# Tuning a nanobody against Regulator of ribonuclease activity B

The surface this nanobody covers on its target, the bacterial Regulator of ribonuclease activity B, spans a helix, several strands and neighbouring loops. It is rich in acidic side chains, with hydrophobic ones among them. All structures and outcomes here are computed, and none has been tested in the lab.

Target sequence: MSLDMQEWRAETTAIVNELLADGSNPDLEYDIEHHFACQDFDQLEKAAVDLFKAGFEVTDAEEMELDDGAPIFCFDATIERKLDIETIVADIEKMLPILKKYGVDYDGWGTYFQE

Starting binder: EVQLVESGGGVVQPGGSLRLSCAASGFTFSRYAMYWYRQAAGIERELIASITQSRIRYYADSVKGRFTISRDNSENTMYLQMNSLRAEDTGLYYCVKPGKGSSWFRVDEAGAHWGQGTLVTVSS

Predicted complex (target, then binder):
């Protein structure tokens, strides 16, 4: 189950603040990697297409496992952004209708350190 | 300060079982995927299992069906249940917290935190 937008804003704030406190350069653009999962491969592929049309780069899906051993398919969508909380939150808001349409779970985001 | 403390290693015979634990502190455990790596003598570290914040699990082919990764977010602890152990499972097992740029099954070592490891020896 996905967190709500208030929770995703809090998570994004924590990630951005950690990166900046660790010395990440706030003037650079970062590859923001968003993580997605769905048990239905066909629905996941449709979500990936809509995310690509919305401006994200998308990876191939990979098979992983749920708690009970059932397969689940996972992929990332990436976009270049500065470490700006409101910009990243706006991207998450843009994604949620696409995810809801296809029943795809959002599992948060990360990026790489840059000085 | 991030700390990862592995325990539960030991000597077992082939076919035996062990349960490894990783006690985590110094970060918000529930917000991170967590990883088990192992290193046999003379071999590079290899990812053997991972578990996401939402408990989606990855297993290397060499351990699938025999090992089970799990986590208890209320105790800030990750586990690895190892069943049907084989001689080739011998090695030093590390708990790993990824850096900020990690994918589902790959850790960017430049931001990762590693425990000291717990030794598993499978021998008759």
């Amino acid at each position: 189950m996905s967190l709500d937008m208030q929770e995703w804003r809090a998570e994004t704030t924590a990630i951005v603040n950690e990166l900046l406190a660790d010395g990440s350069n706030p003037d650079l653009e970062y590859d923001i990697e968003h993580h997605f999962a769905c048990q239905d491969f066909d629905q996941l592929e449709k979500a990936a297409v809509d995310l690509f049309k919305a401006g994200f780069e998308v990876t191939d899906a990979e098979e992983m496992e749920l708690d009970d051993g059932a397969p689940i398919f996972c992929f990332d969508a990436t976009i270049e952004r500065k470490l700006d909380i409101e910009t990243i939150v706006a991207d998450i808001e843009k994604m949620l209708p696409i995810l809801k349409k296809y029943g795809v779970d959002y599992d948060g985001w990360g990026t790489y350190f840059q000085e | 300060e991030v700390q990862l403390v592995e325990s539960g290693g030991g000597v077992v015979q082939p076919g035996g079982s062990l349960r490894l634990s990783c006690a985590a502190s110094g970060f918000t455990f529930s917000r991170y995927a967590m990883y088990w790596y192992r290193q046999a003598a003379g071999i590079e570290r290899e990812l053997i299992a991972s578990i996401t914040q939402s408990r989606i699990r990855y297993y290397a082919d060499s351990v699938k069906g025999r090992f089970t990764i799990s986590r208890d977010n209320s105790e800030n602890t990750m586990y690895l249940q190892m069943n049907s152990l084989r001689a080739e499972d011998t090695g030093l097992y590390y708990c790993v917290k990824p850096g900020k740029g990690s994918s589902w099954f790959r850790v960017d070592e430049a931001g990762a935190h590693w425990g000291q490891g717990t030794l598993v020896t499978v021998s008759s």

Residues are numbered sequentially along each chain, without an antibody numbering scheme. Each variant mutates the running best binder, and its mutations carry forward only if it takes over that role.

1. Problem: In the binder's CDR2 loop, Thr52 hydrogen-bonds to target Asp107 and Arg55 rests against target Asp67. How does a variant with threonine 52 to glutamine and arginine 55 to tyrosine fare?

Solution: It is predicted to fare about equally, so the starting design stays. Gln52 loses the hydrogen bond, while Tyr55 still lies against Asp67. Neither original side chain seems essential at this stage.

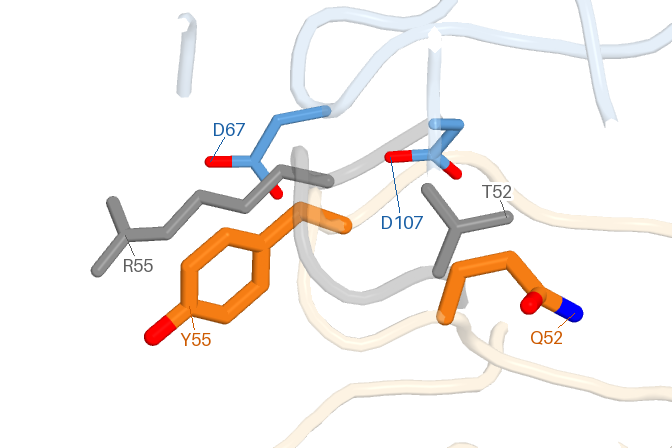
Arginine 55 to tyrosine and threonine 52 to glutamine near target Asp67 and Asp107, with old side chains gray, new ones orange and target residues blue. In every panel, a dashed line is a polar contact in that particular model; a bond that most other predictions lack is treated as absent in the text.

2. Problem: In the CDR3 loop, Ser102 grazes target His35 and Asp108 leans on target Tyr112. In what direction, if any, would serine 102 to leucine and aspartate 108 to proline move binding?

Solution: Predicted binding stays put, and neither is kept. Leu102 reaches target Ile15 and binder Arg106 pairs with target Glu33, but Pro108 makes no lasting contact. Gains and losses may cancel.

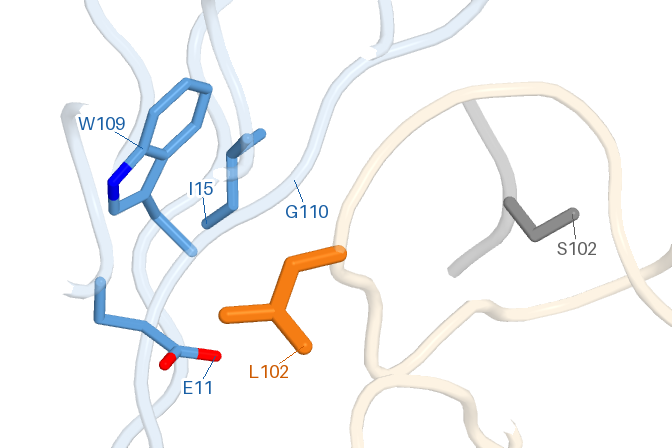
Serine 102 to leucine near target Glu11, Ile15 and Trp109, with the old binder overlaid on the new pose.

3. Problem: Tyr32 in CDR1 skims target Glu18, Arg55 meets target Asp67, and CDR2's Ile56 nestles among target Met64, Ile72 and Cys74. Is binding better after tyrosine 32 to arginine, arginine 55 to tryptophan and isoleucine 56 to valine?

Solution: No, it is predicted to be worse, and the variant is dropped. The binder cannot be placed reliably, so contacts offer no explanation.

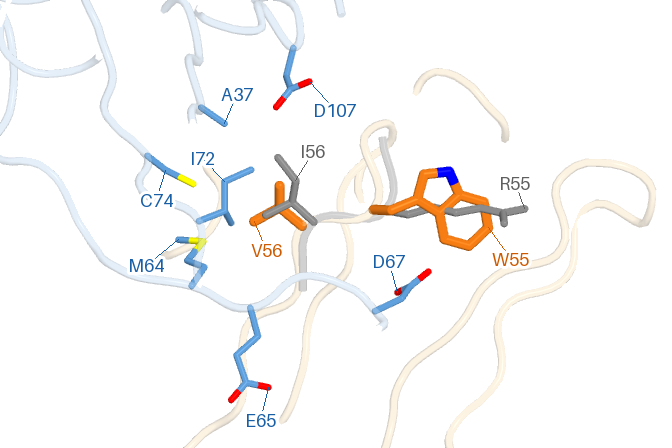
Isoleucine 56 to valine and arginine 55 to tryptophan, with target Met64, Asp67, Ile72 and Cys74.

4. Problem: Tyr32 and Ile56 sit as before, and CDR3's Trp104 covers target His35, Met64, Cys74 and Asp107. Are tyrosine 32 to arginine, isoleucine 56 to serine and tryptophan 104 to asparagine worth making?

Solution: Probably not; binding is predicted to fall, so the starting design remains. Making two hydrophobic side chains small and polar may cost packing, but there is no trustworthy pose to confirm it.

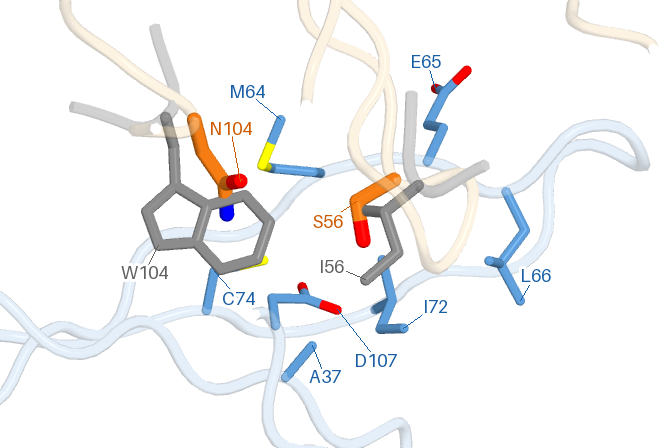
Isoleucine 56 to serine and tryptophan 104 to asparagine, with target Met64, Ile72, Cys74 and Asp107.

5. Problem: Tyr58 in CDR2 lies against target Met64. Would skipping tyrosine 58 to arginine mean missing a better binder?

Solution: Yes, it is predicted to bind better and becomes the running best. Arg58 keeps the Met64 contact and adds packing and a salt bridge with target Glu62. Arginine probably suits this spot because its long stem can lie on methionine while its charged tip reaches the acid.

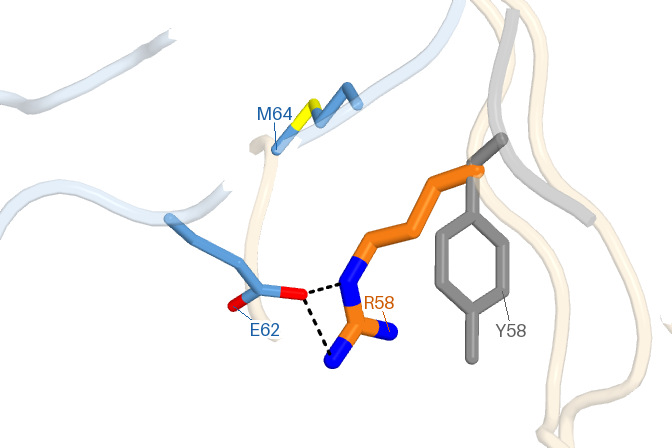
Tyrosine 58 to arginine beside target Glu62 and Met64.

6. Problem: CDR1's Arg31 forms a salt bridge with target Glu11, Trp104 now also hydrogen-bonds to target Asp76, and Arg106 holds target Glu33 and Tyr112. How does the binder fare with arginine 31 to tyrosine, tryptophan 104 to aspartate and arginine 106 to asparagine?

Solution: About equally in the prediction, so the running best stands. Tyr31 spreads over Glu11, Ala14 and Ile15 on the target helix, while Asp104 and Asn106 disengage. New hydrogen bonds to that helix from binder Thr28 and Gln53 may help compensate.

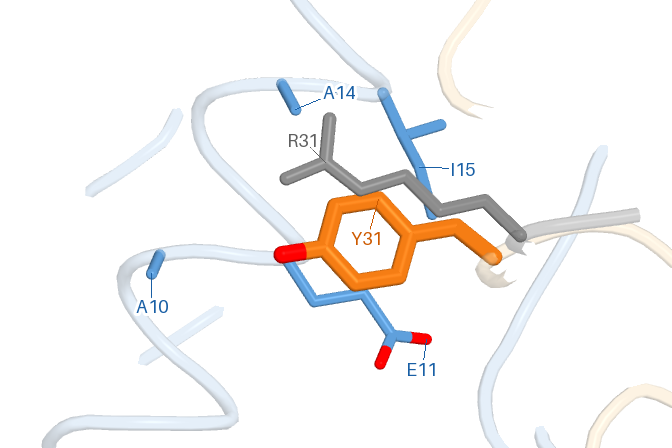
Arginine 31 to tyrosine beside target Glu11, Ala14 and Ile15.

7. Problem: In CDR3, Trp104 lies across the target's strands, Phe105 contacts target Glu62 and Met64, and Gly111 just reaches target Phe113. Which way, if any, would tryptophan 104 to lysine, phenylalanine 105 to tryptophan and glycine 111 to arginine move binding?

Solution: Sharply upward in the prediction, and all three carry forward. Lys104 forms a salt bridge with target Asp107, and Trp105 covers target Met64 and hydrogen-bonds to Asp76. Arg111 pairs with target Glu18 and Asp22 while touching Leu19 and Phe113. Placing positive charges near acids probably helps, though no single mutation can take the credit.

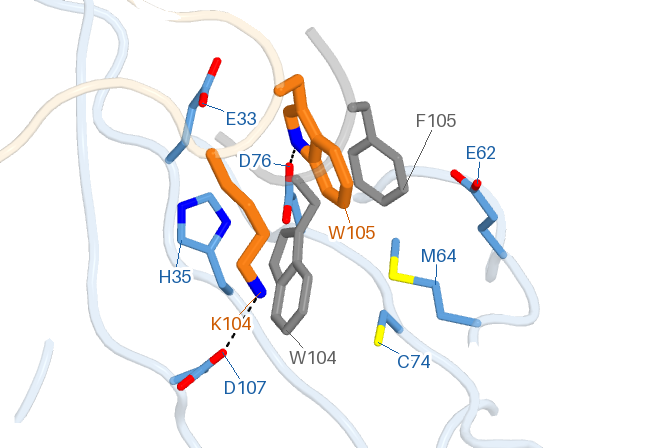
Tryptophan 104 to lysine and phenylalanine 105 to tryptophan near target His35, Met64, Asp76 and Asp107.

8. Problem: Thr52 now only brushes target Asp107, Gly101 shares a backbone hydrogen bond with target Thr111, and Lys104 pairs with Asp107. Is binding better after threonine 52 to histidine, glycine 101 to valine and lysine 104 to asparagine?

Solution: No, it is predicted to be far worse, and none is kept. The binder shifts, with His52 grazing target Met64, Val101 meeting target Leu19 and Asn104 staying on target His35. Losing the backbone bond and the salt bridge plausibly unseats CDR3.

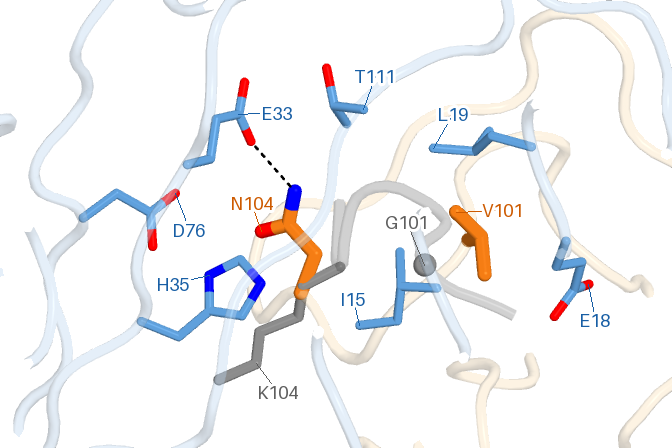
Glycine 101 to valine and lysine 104 to asparagine near target Leu19, His35 and Thr111.

9. Problem: Binder Arg106 rests on target Tyr112, and binder Arg111 bridges target Glu18 and Asp22. Are arginine 106 to lysine and arginine 111 to threonine worth it?

Solution: Probably not; a large fall in binding is predicted, and both are discarded. Lys106 hardly reaches Tyr112, and the new threonine has no stable partner. It lacks arginine's reach and charge, which may explain part of the loss.

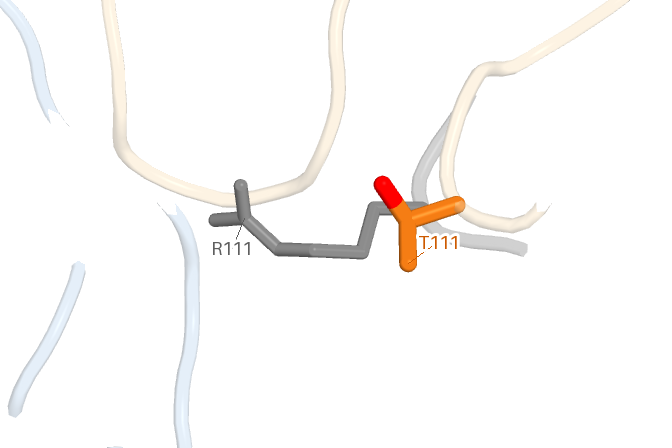
Arginine 111 to threonine, with the old binder overlaid on the new pose and no target residue near enough to draw.

10. Problem: Binder Asp108 touches target Tyr112 and Phe113 and hydrogen-bonds to the latter's backbone. Would leaving out aspartate 108 to leucine mean missing a better binder?

Solution: No, leave it out; predicted binding declines steeply. Leu108 still meets Phe113, but its side chain cannot hydrogen-bond. Binder Lys104 also loses its salt bridge and Trp105 leaves target Met64, suggesting that the aspartate helps position CDR3 in this design.

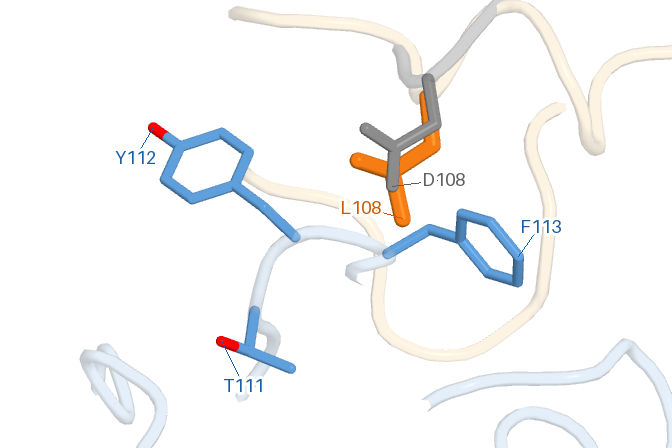
Aspartate 108 to leucine beside target Thr111, Tyr112 and Phe113.

11. Problem: In CDR2, Ser54 hydrogen-bonds to target Asp107, and Arg58 engages target Glu62 and Met64. How do serine 54 to tyrosine and arginine 58 to glycine fare against the running best?

Solution: They are predicted to fare worse and are set aside. Tyr54 trades the hydrogen bond for packing, and Gly58 scarcely contacts Met64. The salt bridges from binder positions 58 and 104 both vanish, a likely part of the cost.

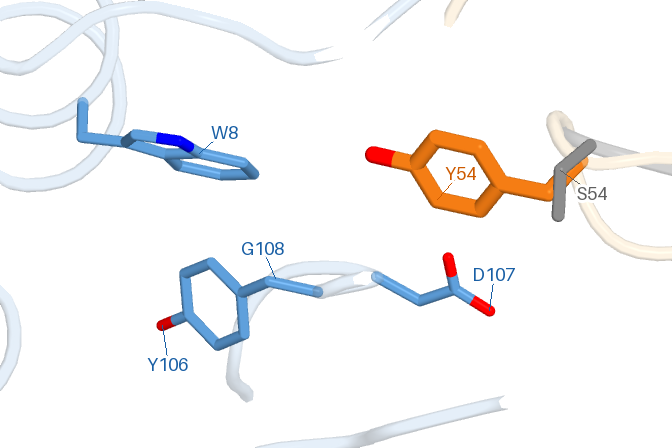
Serine 54 to tyrosine near target Trp8, Tyr106 and Asp107.

12. Problem: Ser54 bonds to target Asp107, Ile56 sits on its hydrophobic patch, and Arg57 grips the target from Glu65 to Asp67. Where would serine 54 to lysine, isoleucine 56 to leucine and arginine 57 to lysine move binding?

Solution: Far downward in the prediction, so none carries forward. Lys54 loses the hydrogen bond and Leu56 misses target Cys74. Lys57 pairs with Asp67 but gives up arginine's bonds to the backbone of target Leu66 and Asp67. Similar chemistry apparently cannot replace a particular shape.

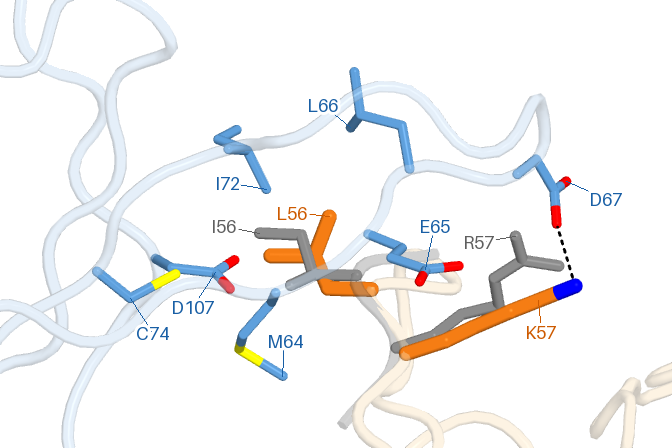
Arginine 57 to lysine and isoleucine 56 to leucine near target Met64, Glu65, Asp67 and Cys74.

13. Problem: Ile56 contacts target Met64, Ile72 and Cys74, while CDR3's Gly99 skims target Glu18. Is binding better after isoleucine 56 to valine and glycine 99 to tyrosine?

Solution: No, computed binding is much worse, and the running best holds. Tyr99 adds hydrogen bonds to target Glu18 and Asp22, but binder Lys100 loses its packing against Glu18 and Val56 falls short of Cys74. The new contacts may come at the expense of more useful ones.

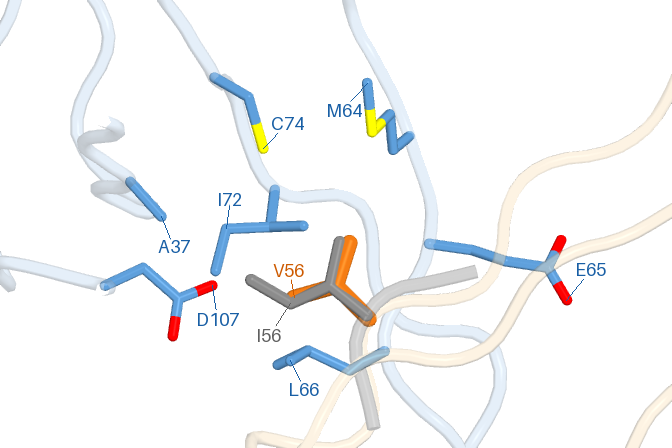
Isoleucine 56 to valine near target Met64, Ile72 and Cys74.

14. Problem: Arg57 forms a salt bridge with target Glu65, as Arg111 does with target Glu18 and Asp22. Are arginine 57 to phenylalanine and arginine 111 to threonine worthwhile?

Solution: Probably not; binding is predicted to fall a long way, so neither stays. Phe57 retains packing and a backbone bond with Glu65, while the threonine only grazes target Phe113. Removing salt bridges from both loops is the likely trouble.

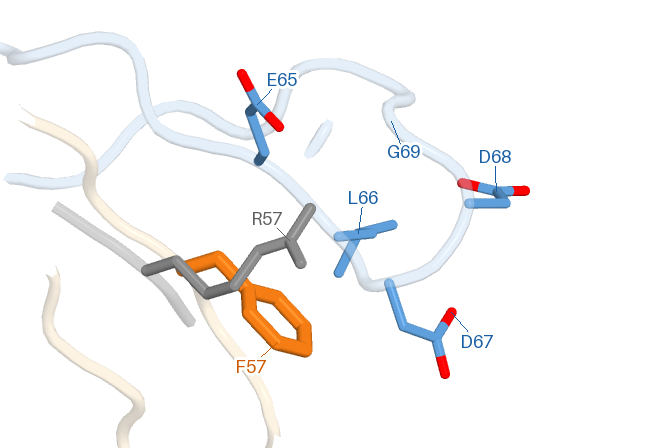
Arginine 57 to phenylalanine beside target Glu65, Leu66 and Asp67.

15. Problem: Ile56 occupies the hydrophobic patch, and nearby Tyr59 lightly touches target Glu65. Would dropping isoleucine 56 to leucine with tyrosine 59 to phenylalanine mean missing a better binder?

Solution: No, drop them; modelled binding declines. Phe59 settles against Glu65, but Leu56 keeps only target Ile72, losing Met64 and Cys74. Isoleucine's branching seems to fit this patch better.

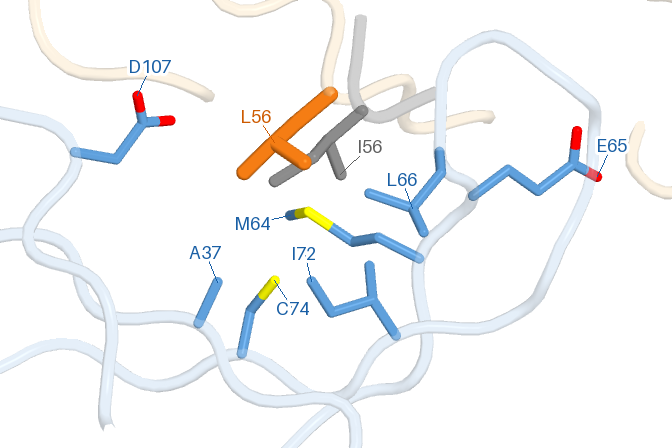
Isoleucine 56 to leucine near target Met64, Ile72 and Cys74.

16. Problem: Arg58 pairs with target Glu62, Gly99 brushes target Glu18, and Trp105 contacts target Met64 and Asp76. How does a variant with arginine 58 to glutamine, glycine 99 to threonine and tryptophan 105 to leucine fare?

Solution: It is predicted to fare far worse and is discarded. Gln58 stays on Met64 without the salt bridge, Thr99 adds little, and Leu105 loses its hold. The missing charge and smaller hydrophobic surface probably both contribute.

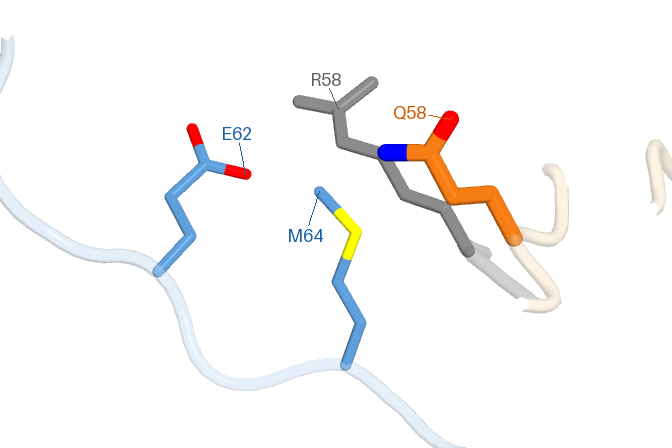
Arginine 58 to glutamine beside target Glu62 and Met64.

17. Problem: In CDR3, Lys100 pairs with target Glu11 and runs along Ala14, Ile15 and Glu18, while Ser102 skims target Gly110 and Thr111. In what direction, if any, would lysine 100 to asparagine and serine 102 to glutamate move binding?

Solution: Upward in the prediction, making this the running best. Asn100 hydrogen-bonds to target Asp22, and Glu102 lies against target Tyr112. Binder Ser103 gains a hydrogen bond to target His35, although Trp105 leaves target Asp76. Since the binder becomes more negative against an acidic surface, better loop fit is a likelier reason than charge.

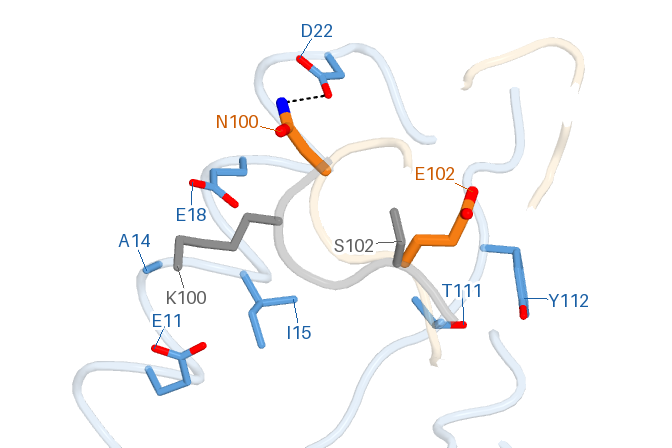
Lysine 100 to asparagine and serine 102 to glutamate near target Glu11, Glu18, Asp22 and Tyr112.

18. Problem: Arg55 pairs with target Asp67, Arg58 pairs with target Glu62, and Ser103 hydrogen-bonds to target Glu33, His35 and Thr111. Is binding better after arginine 55 to aspartate, arginine 58 to glycine and serine 103 to valine?

Solution: No, it is predicted to be worse, and none is kept. Asp55 puts a negative charge beside Asp67, Gly58 cannot reach Glu62, and Val103 exchanges its hydrogen bonds for contact with target Ile15. Repulsion and lost polar contacts could each contribute.

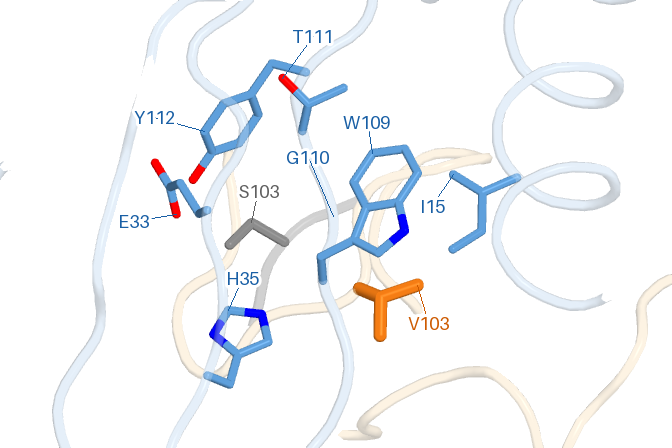
Serine 103 to valine near target Ile15, Glu33, His35 and Thr111.

The overall best is variant 17, predicted to bind far better than the start. It carries tyrosine 58 to arginine, lysine 100 to asparagine, serine 102 to glutamate, tryptophan 104 to lysine, phenylalanine 105 to tryptophan and glycine 111 to arginine.

Final binder: EVQLVESGGGVVQPGGSLRLSCAASGFTFSRYAMYWYRQAAGIERELIASITQSRIRRYADSVKGRFTISRDNSENTMYLQMNSLRAEDTGLYYCVKPGNGESKWRVDEARAHWGQGTLVTVSS

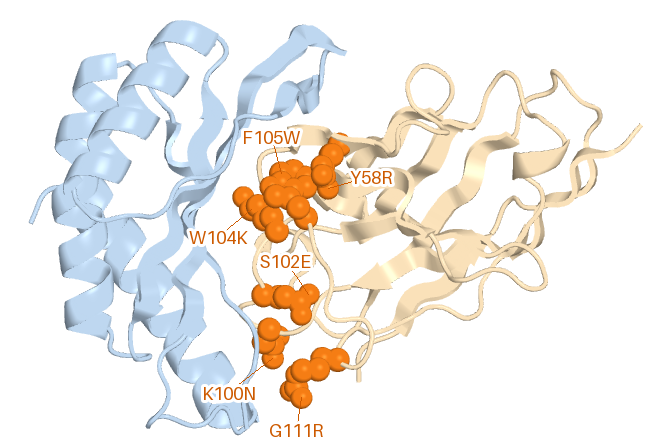
The final complex, with the target pale blue, the binder pale orange and side chains that differ from the start as orange spheres.

The predictions favor a binder that holds this target mainly through CDR2 and CDR3. In CDR2, they favor isoleucine at 56 on the patch of target Met64, Ile72 and Cys74, and arginines at 57 and 58 facing target Glu65 and Glu62. Of these, only Arg58 is supported by a mutation made alone.

In CDR3, they favor glycine at 101 and serine at 103 against the backbone of target Thr111, with polar Asn100 and Glu102 alongside. They also favor, as a group, lysine at 104 for target Asp107, tryptophan at 105 for target Met64, and arginine at 111, though in the final model that arginine retains only its packing on target Phe113.

The predictions argue against reshaping binder Ile56, stripping the charge from binder positions 57, 58 or 111, putting leucine at 108, or setting an acid beside target Asp67. Where a charge sits appears to matter more than how positive the binder is overall.